Biochemist: A phenylalanine at the end of a target helix meets two separate helices of this 63-residue minibinder. The target is a glutathione S-transferase from Gammaproteobacteria.

Target sequence: MKITLFGIPLSPYVRKVRATLAYKNIPYEEVFVIPSSPDQPEEFKANSPLGKIPLLKIDDRYLSDSSVICAWLEREFPEKPLLPQDNFDAAQALWFEEYAGSVMTTAMAAHLFAEVVLAKAVFNREPIQSDIDKALNVELPAIFDYLEPRIQGHTLLASGFSMADIAVGAISTAMLHSGHSVDPKTWPNTARYLSGLLEGELFSGLIAEEKQLLASFGIG

Starting binder: MVYPVHSGVLSEEAREELEEQLNEFFSLIRRGGEEGRELAYSFAFNLMFPGADEEDFEEFKKR

Modelled complex:
């Protein structure tokens, strides 16, 4: 079975798939696809139904959407599971994946990463401070208030490490790239959890790689 | 071009190629005037919101 991932590392959704592949020890090939670039590979343009990244190629078949891709990987490679065996615990892992991809993404990517990291370098404008302030003073506090009582030491689920942790780690990297972290006085469990996750084996290498990429363009 | 990944991170060769491709893309943005601005917003939007629709993109562009 030959696996090819189309995308770039800076996407939180590509990062989620890369972390899943790494966790399951699955070798793969990367083909770079820059969103909206006029120079995208013809294979990607022909086989991506919405023109979005990530796209996974499995032999001669194509699969779109990071959550769908991770669900396929879980079924195909069950030896290192990312979903608990209990059906309700598995649904809770999928809920955190959805929460990370929606609520957390709005705050950490759209309002924080886009304005702090991309505004000057990509949009050639000053950051929209009201969006940054909303993320820091409203959205992130609400997110951390939600996560804090639910964290079970080093994982979101009592059953252990799951897709919840991969998804939350993948999007929280955008917050890290923006130079922000969790205040440990207010959210001690969340601060310890995210620090351990992002500094751990799965994310530390991805983060270091992305910092090098951002630095090479005068970002950061 | 296709880059093997065995350790979860890109090789130095792959990273350097990506840097070159991104640098070329960003120079299109800087040279493009209004088209470059549209390209910049489309890039950022699709990087962060791959599930969102055209109406969401038009709202994002007002930033």
């Amino acid at each position: 079975m030959k696996i090819t991932l189309f995308g770039i590392p800076l996407s939180p959704y590509v990062r989620k798939v890369r972390a899943t592949l790494a966790y399951k020890n699955i070798p793969y090939e990367e083909v770079f696809v820059i969103p909206s670039s006029p120079d995208q590979p013809e294979e990607f343009k022909a086989n991506s139904p919405l023109g979005k990244i990530p796209l996974l190629k499995i032999d001669d078949r194509y699969l779109s959407d990071s959550s769908v891709i991770c669900a396929w990987l879980e079924r195909e490679f069950p030896e290192k599971p990312l979903l608990p065996q209990d059906n309700f615990d598995a649904a809770q892992a999928l809920w955190f994946e959805e929460y990370a991809g929606s609520v957390m993404t709005t705050a950490m990517a759209a309002h924080l990463f886009a304005e702090v990291v991309l505004a000057k370098a990509v949009f050639n404008r000053e950051p929209i401070q009201s969006d940054i302030d909303k993320a820091l003073n409203v959205e992130l506090p609400a997110i951390f208030d939600y996560l804090e009582p639910r964290i079970q030491g080093h994982t979101l689920l009592a059953s252990g490490f799951s897709m919840a942790d991969i998804a939350v780690g993948a999007i929280s990297t955008a917050m890290l790239h923006s130079g922000h972290s969790v205040d440990p006085k207010t959210w001690p469990n969340t601060a310890r959890y995210l620090s351990g996750l992002l500094e751990g084996e799965l994310f530390s290498g991805l983060i270091a790689e992305e910092k090098q990429l951002l630095a090479s363009f005068g970002i950061g | 071009m296709v880059y093997p990944v065995h350790s979860g991170v890109l090789s130095e060769e792959a990273r350097e190629e990506l840097e070159e491709q991104l640098n070329e893309f960003f120079s299109l943005i800087r040279r493009g005037g209004e088209e470059g601005r549209e390209l910049a917003y489309s890039f950022a939007f699709n990087l962060m919101f791959p599930g969102a629709d055209e109406e969401d993109f038009e709202e994002f562009k007002k930033r």

Structural biologist: That is target Phe123. Every structure and binding effect we discuss is predicted by computation, not measured at the bench.

Biochemist: With the starting binder as the current lead, how does Tyr3Lys + Phe25Tyr + Tyr41Gln fare?

Structural biologist: It gives a large predicted loss. In the binder's strand, Lys3 gives up backbone pairing with target Glu30 and packing against Phe32. In helix 2, Gln41 loses target Phe123 and Arg125. Tyr25, in helix 1, keeps its packing and adds a hydrogen bond to the target's Pro35 backbone. The lost contacts may outweigh that addition, but no substitution is isolated.

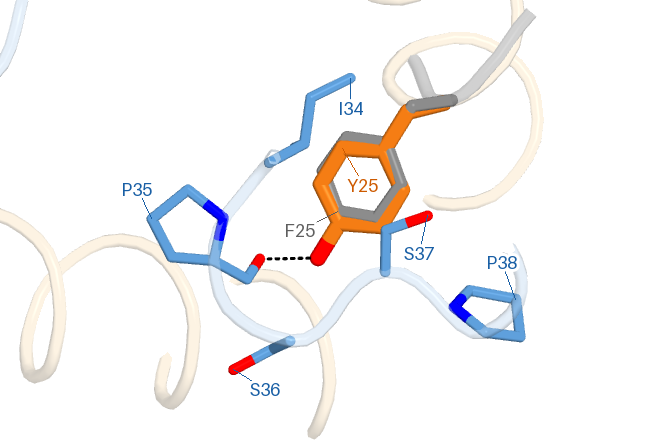
Phe25Tyr, with the old side chain gray, the new one orange and target Ile34 through Pro38 blue. Dashes in these pictures mark polar contacts in a single prediction; only those that persist from model to model count as bonds in the text.

Biochemist: What about Phe25Lys + Leu39Tyr?

Structural biologist: This mutant underperforms badly in silico. Lys25 forms a salt bridge with target Asp39, and binder Tyr39 in helix 2 lies against target Ser36 and Ser37. However, binder positions 25 and 28 both lose target Pro38, suggesting that nonpolar cover of this loop matters.

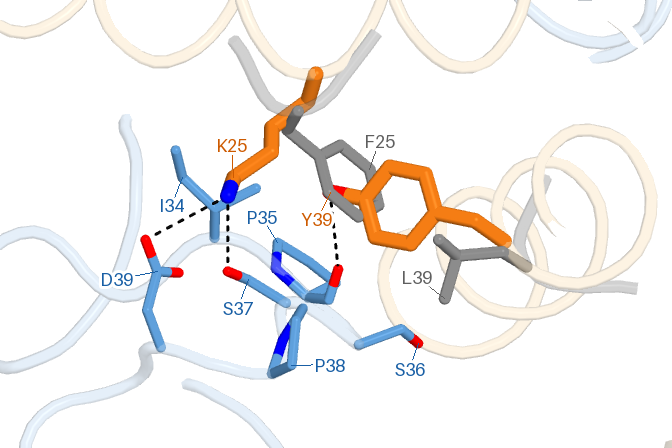
Phe25Lys + Leu39Tyr beside target Ile34 through Asp39.

Biochemist: And Asn46Asp + Met48Phe?

Structural biologist: The prediction is essentially unchanged. In helix 2, Asp46 preserves the hydrogen bond to target Ser36, while Phe48 additionally reaches target Pro12, Phe113 and Leu118. Binder Tyr41 loses its contacts, perhaps offsetting that.

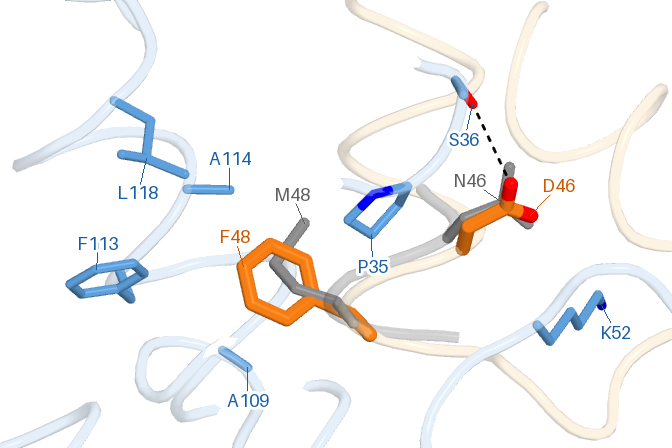
Asn46Asp + Met48Phe with target Ser36, Phe113 and Leu118.

Biochemist: What does Pro50Gln + Arg63Gln do?

Structural biologist: It comes out about level in silico. In the loop after helix 2, Gln50 trades a hydrogen bond with target Lys52 for one with Ser66. At the binder's end, Gln63 drops salt bridges to target Glu115 and Asp131 but also removes a positive charge near target Arg125. These effects may cancel.

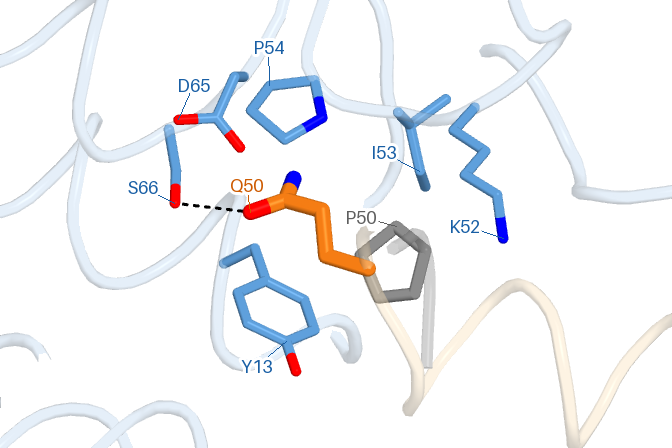
Pro50Gln near target Tyr13, Lys52, Asp65 and Ser66.

Biochemist: How about Glu19Ala + Leu22Tyr + Phe60Ser?

Structural biologist: That is a predicted loss. In helix 1, Tyr22 extends to target Ile8 and Leu10, but Ala19 only grazes target Leu213 and Ser216. In helix 3, Ser60 no longer covers target Phe123. Shortening two side chains plausibly costs useful packing.

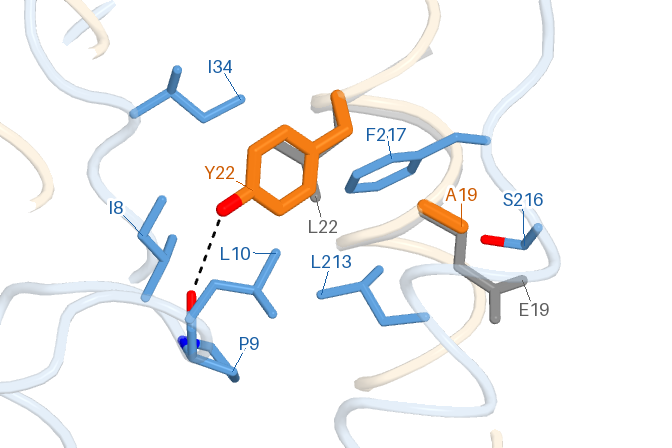
Glu19Ala + Leu22Tyr among target Ile8, Leu10, Leu213, Ser216 and Phe217.

Biochemist: And Tyr41Asp + Ser42Ala + Met48Tyr?

Structural biologist: The predicted effect is neutral. Along helix 2, Asp41 loses steady target contact, and Ala42 keeps only its backbone hydrogen bond to target Ser36. Tyr48 adds packing against target Pro12, Ala110 and Phe113, which may compensate.

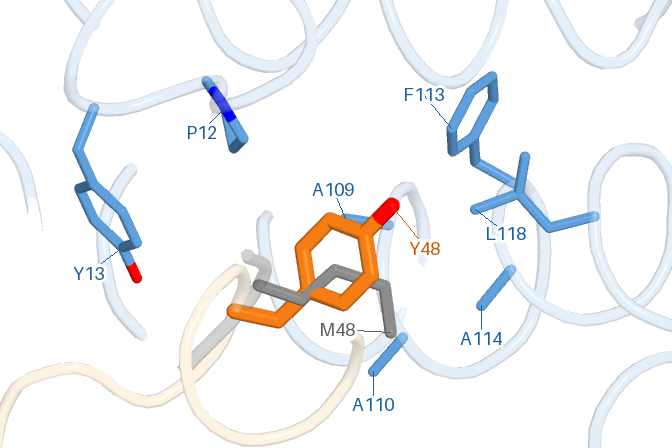
Met48Tyr near target Pro12, Tyr13, Ala110 and Phe113.

Biochemist: What happens with Ala52Gly?

Structural biologist: It outperforms in silico and becomes the current lead. Either loop residue makes a backbone hydrogen bond to target Lys52, so the local contact doesn't explain it. Glycine's flexibility may help other residues settle: binder Met48 now reaches target Leu118.

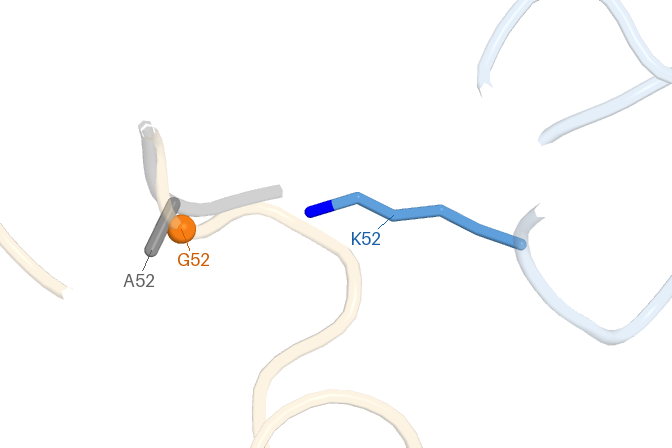
Ala52Gly beside target Lys52.

Biochemist: And Val5Ser?

Structural biologist: There is no appreciable predicted change. Serine keeps the strand's backbone pairing with target Tyr28 and adds another hydrogen bond to it. Keeping that pairing may be what counts.

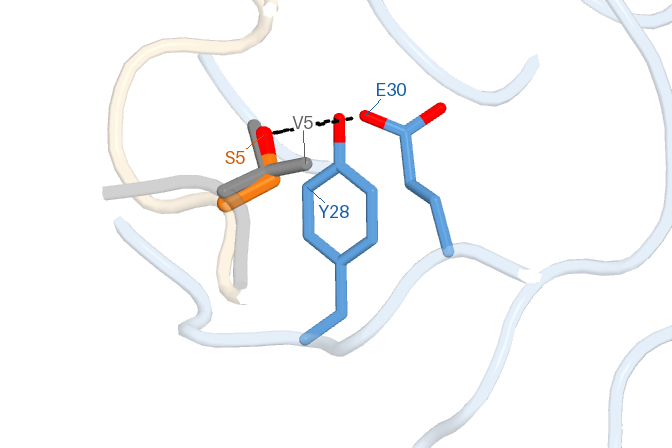
Val5Ser beside target Tyr28 and Glu30.

Biochemist: What about Asp56Glu?

Structural biologist: In silico it roughly ties with the current lead. Neither acid at this helix 3 position steadily touches the target.

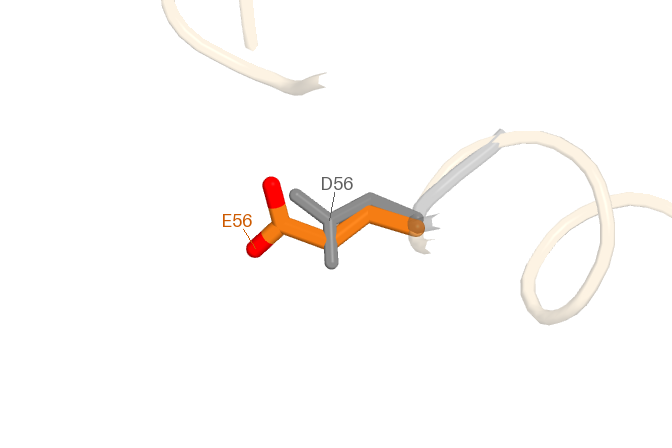
Asp56Glu, with no target residue close enough to draw.

Biochemist: How does Glu17Asp + Ala44Leu + Met48Tyr fare?

Structural biologist: It brings a predicted gain, and all three carry forward. Asp17 in helix 1 merely brushes target Phe32. In helix 2, Leu44 keeps target Phe123 and spans to Ala114, while Tyr48 exchanges target Ala114 and Leu118 for Pro12, Thr105 and Ala110. The larger side chains may fill this surface together, though Tyr48 also appears in a neutral mutant and neither earns sole credit.

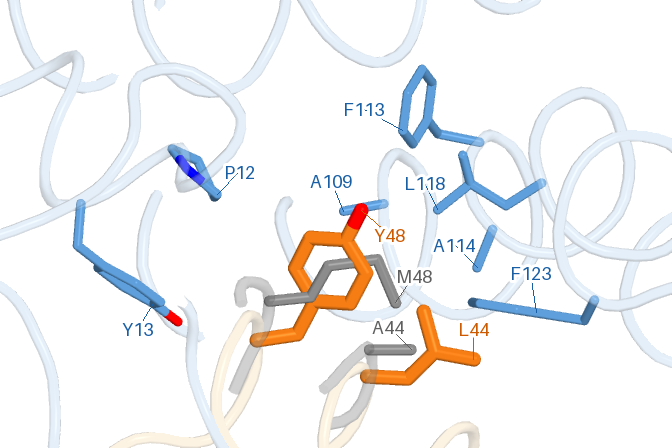
Ala44Leu + Met48Tyr among target Pro12, Tyr13, Ala114 and Phe123.

Biochemist: And Val9Leu + Arg37Leu?

Structural biologist: This mutant outperforms in silico, becoming the current lead. In the loop before helix 1, Leu9 reaches target Leu206 as well as Gly205. Leu37 in helix 2 rests against target Arg125, whereas the arginine it replaces has no lasting partner on the target. Added packing, less charge repulsion or both could contribute.

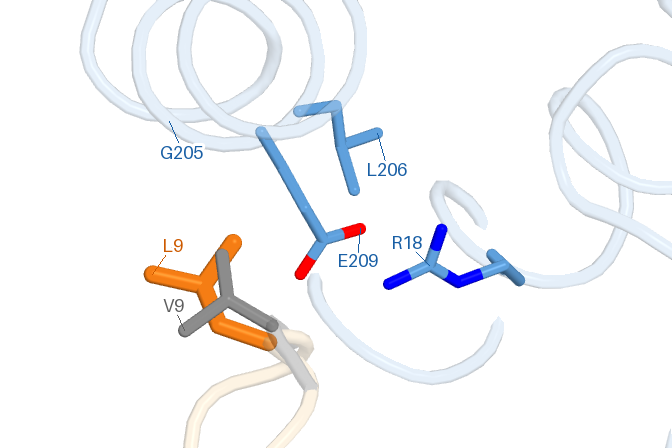
Val9Leu near target Arg18, Gly205, Leu206 and Glu209.

Biochemist: What of Val5Ser + Asn23Lys + Ser42Ala?

Structural biologist: It underperforms in silico. Ser5 stays paired with target Tyr28, but Lys23 in helix 1 loses a hydrogen bond to target Ser216, and Ala42 loses one to target Ser36. Since Ser5 and Ala42 appear in neutral mutants, suspicion falls on Lys23, without proof.

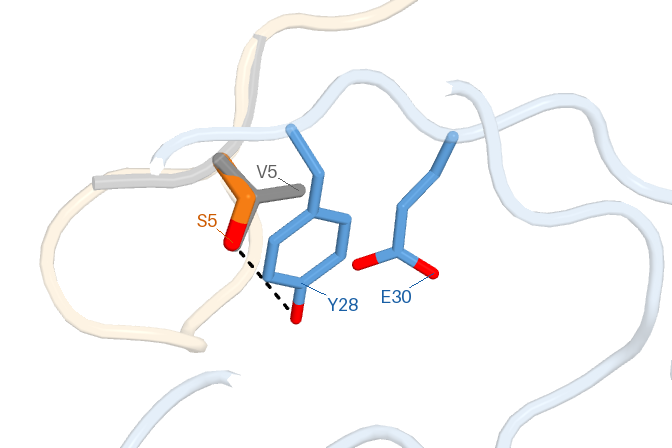
Val5Ser with target Tyr28 and Glu30.

Biochemist: And Glu19Gln + Leu22Arg?

Structural biologist: The predicted loss is large, and the binder cannot be placed reliably. In the current lead, Leu22 sits among target Ile34, Leu213 and Phe217, a greasy patch that probably resists a charge. Gln19 may contribute too.

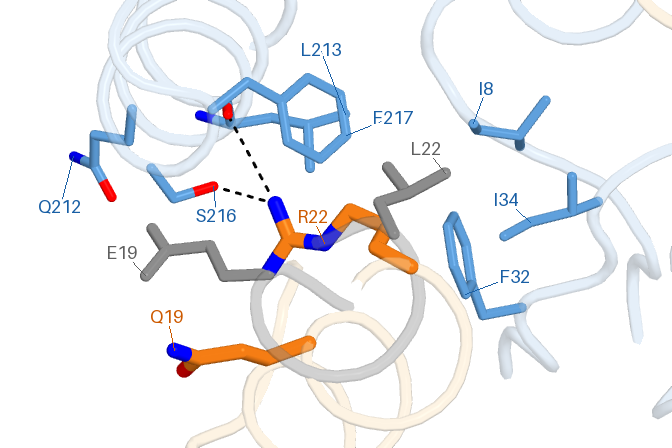
Glu19Gln + Leu22Arg with target Ile34, Leu213, Ser216 and Phe217.

Biochemist: What does Val2Thr do?

Structural biologist: The prediction holds steady. Threonine resembles valine in shape and, at the binder's N-terminus, still lies against target Glu29 and Val31.

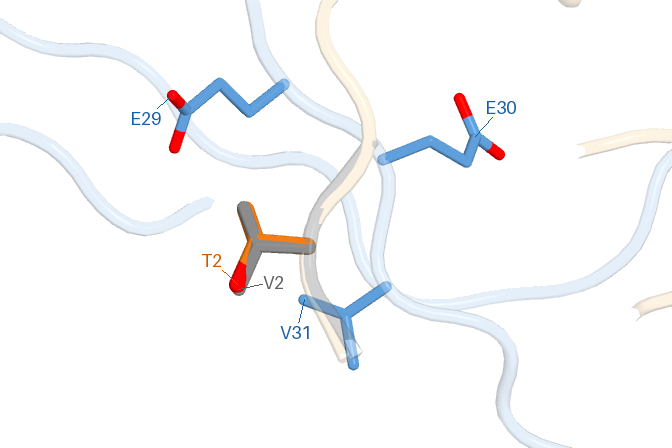
Val2Thr beside target Glu29, Glu30 and Val31.

Biochemist: How about Val5Glu + Tyr48Asn + Pro50Glu?

Structural biologist: It underperforms by a wide margin in silico. Backbone pairing with target Tyr28 shifts from binder position 5 to His6. Asn48 sheds most of the ring's packing, and Glu50 hydrogen-bonds to target Ser66 but brings negative charge near target Asp65. Any of these could hurt.

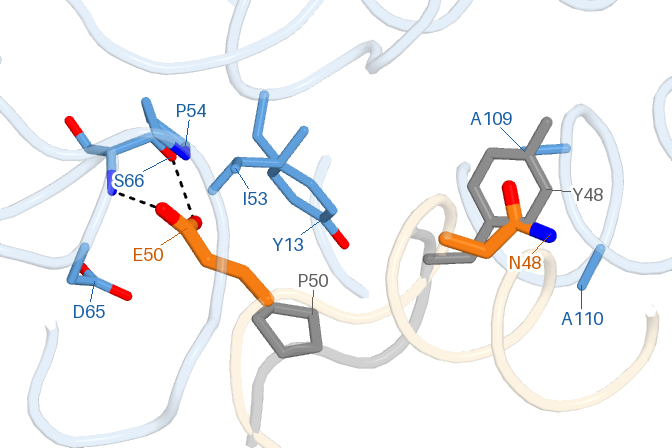
Tyr48Asn + Pro50Glu near target Tyr13, Asp65, Ser66 and Ala109.

Biochemist: Which design is best overall?

Structural biologist: The one carrying Val9Leu + Glu17Asp + Arg37Leu + Ala44Leu + Met48Tyr + Ala52Gly, a large predicted gain over the start, with a confidently modelled interface.

Final binder: MVYPVHSGLLSEEAREDLEEQLNEFFSLIRRGGEEGLELAYSFLFNLYFPGGDEEDFEEFKKR

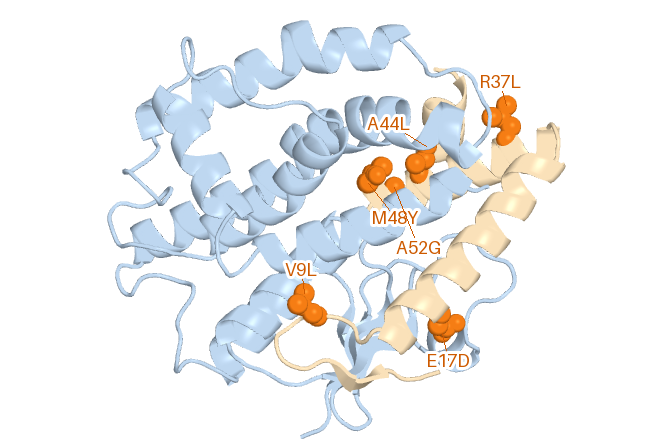
The final complex, with the target pale blue, the binder pale orange and substituted side chains as orange spheres.

Biochemist: So what does this target want from a binder?

Structural biologist: The predictions favor broad nonpolar packing: binder Leu18 and Leu22 around target Leu213, binder Phe25 over target Ile34 and Pro38, and binder Phe26, Phe43 and Leu44 around target Phe123. They also favor an aromatic at binder position 48, leucines at 9 and 37, and glycine at 52, although only glycine's benefit is isolated. The best model keeps strand pairing with target Tyr28 and Glu30, plus hydrogen bonds to target Ser36, Lys52 and Ser216. Judging from combined substitutions, the predictions disfavor charges at binder positions 3, 5, 22, 23 and 25, an acid near target Asp65, and smaller side chains at binder positions 19, 48 and 60.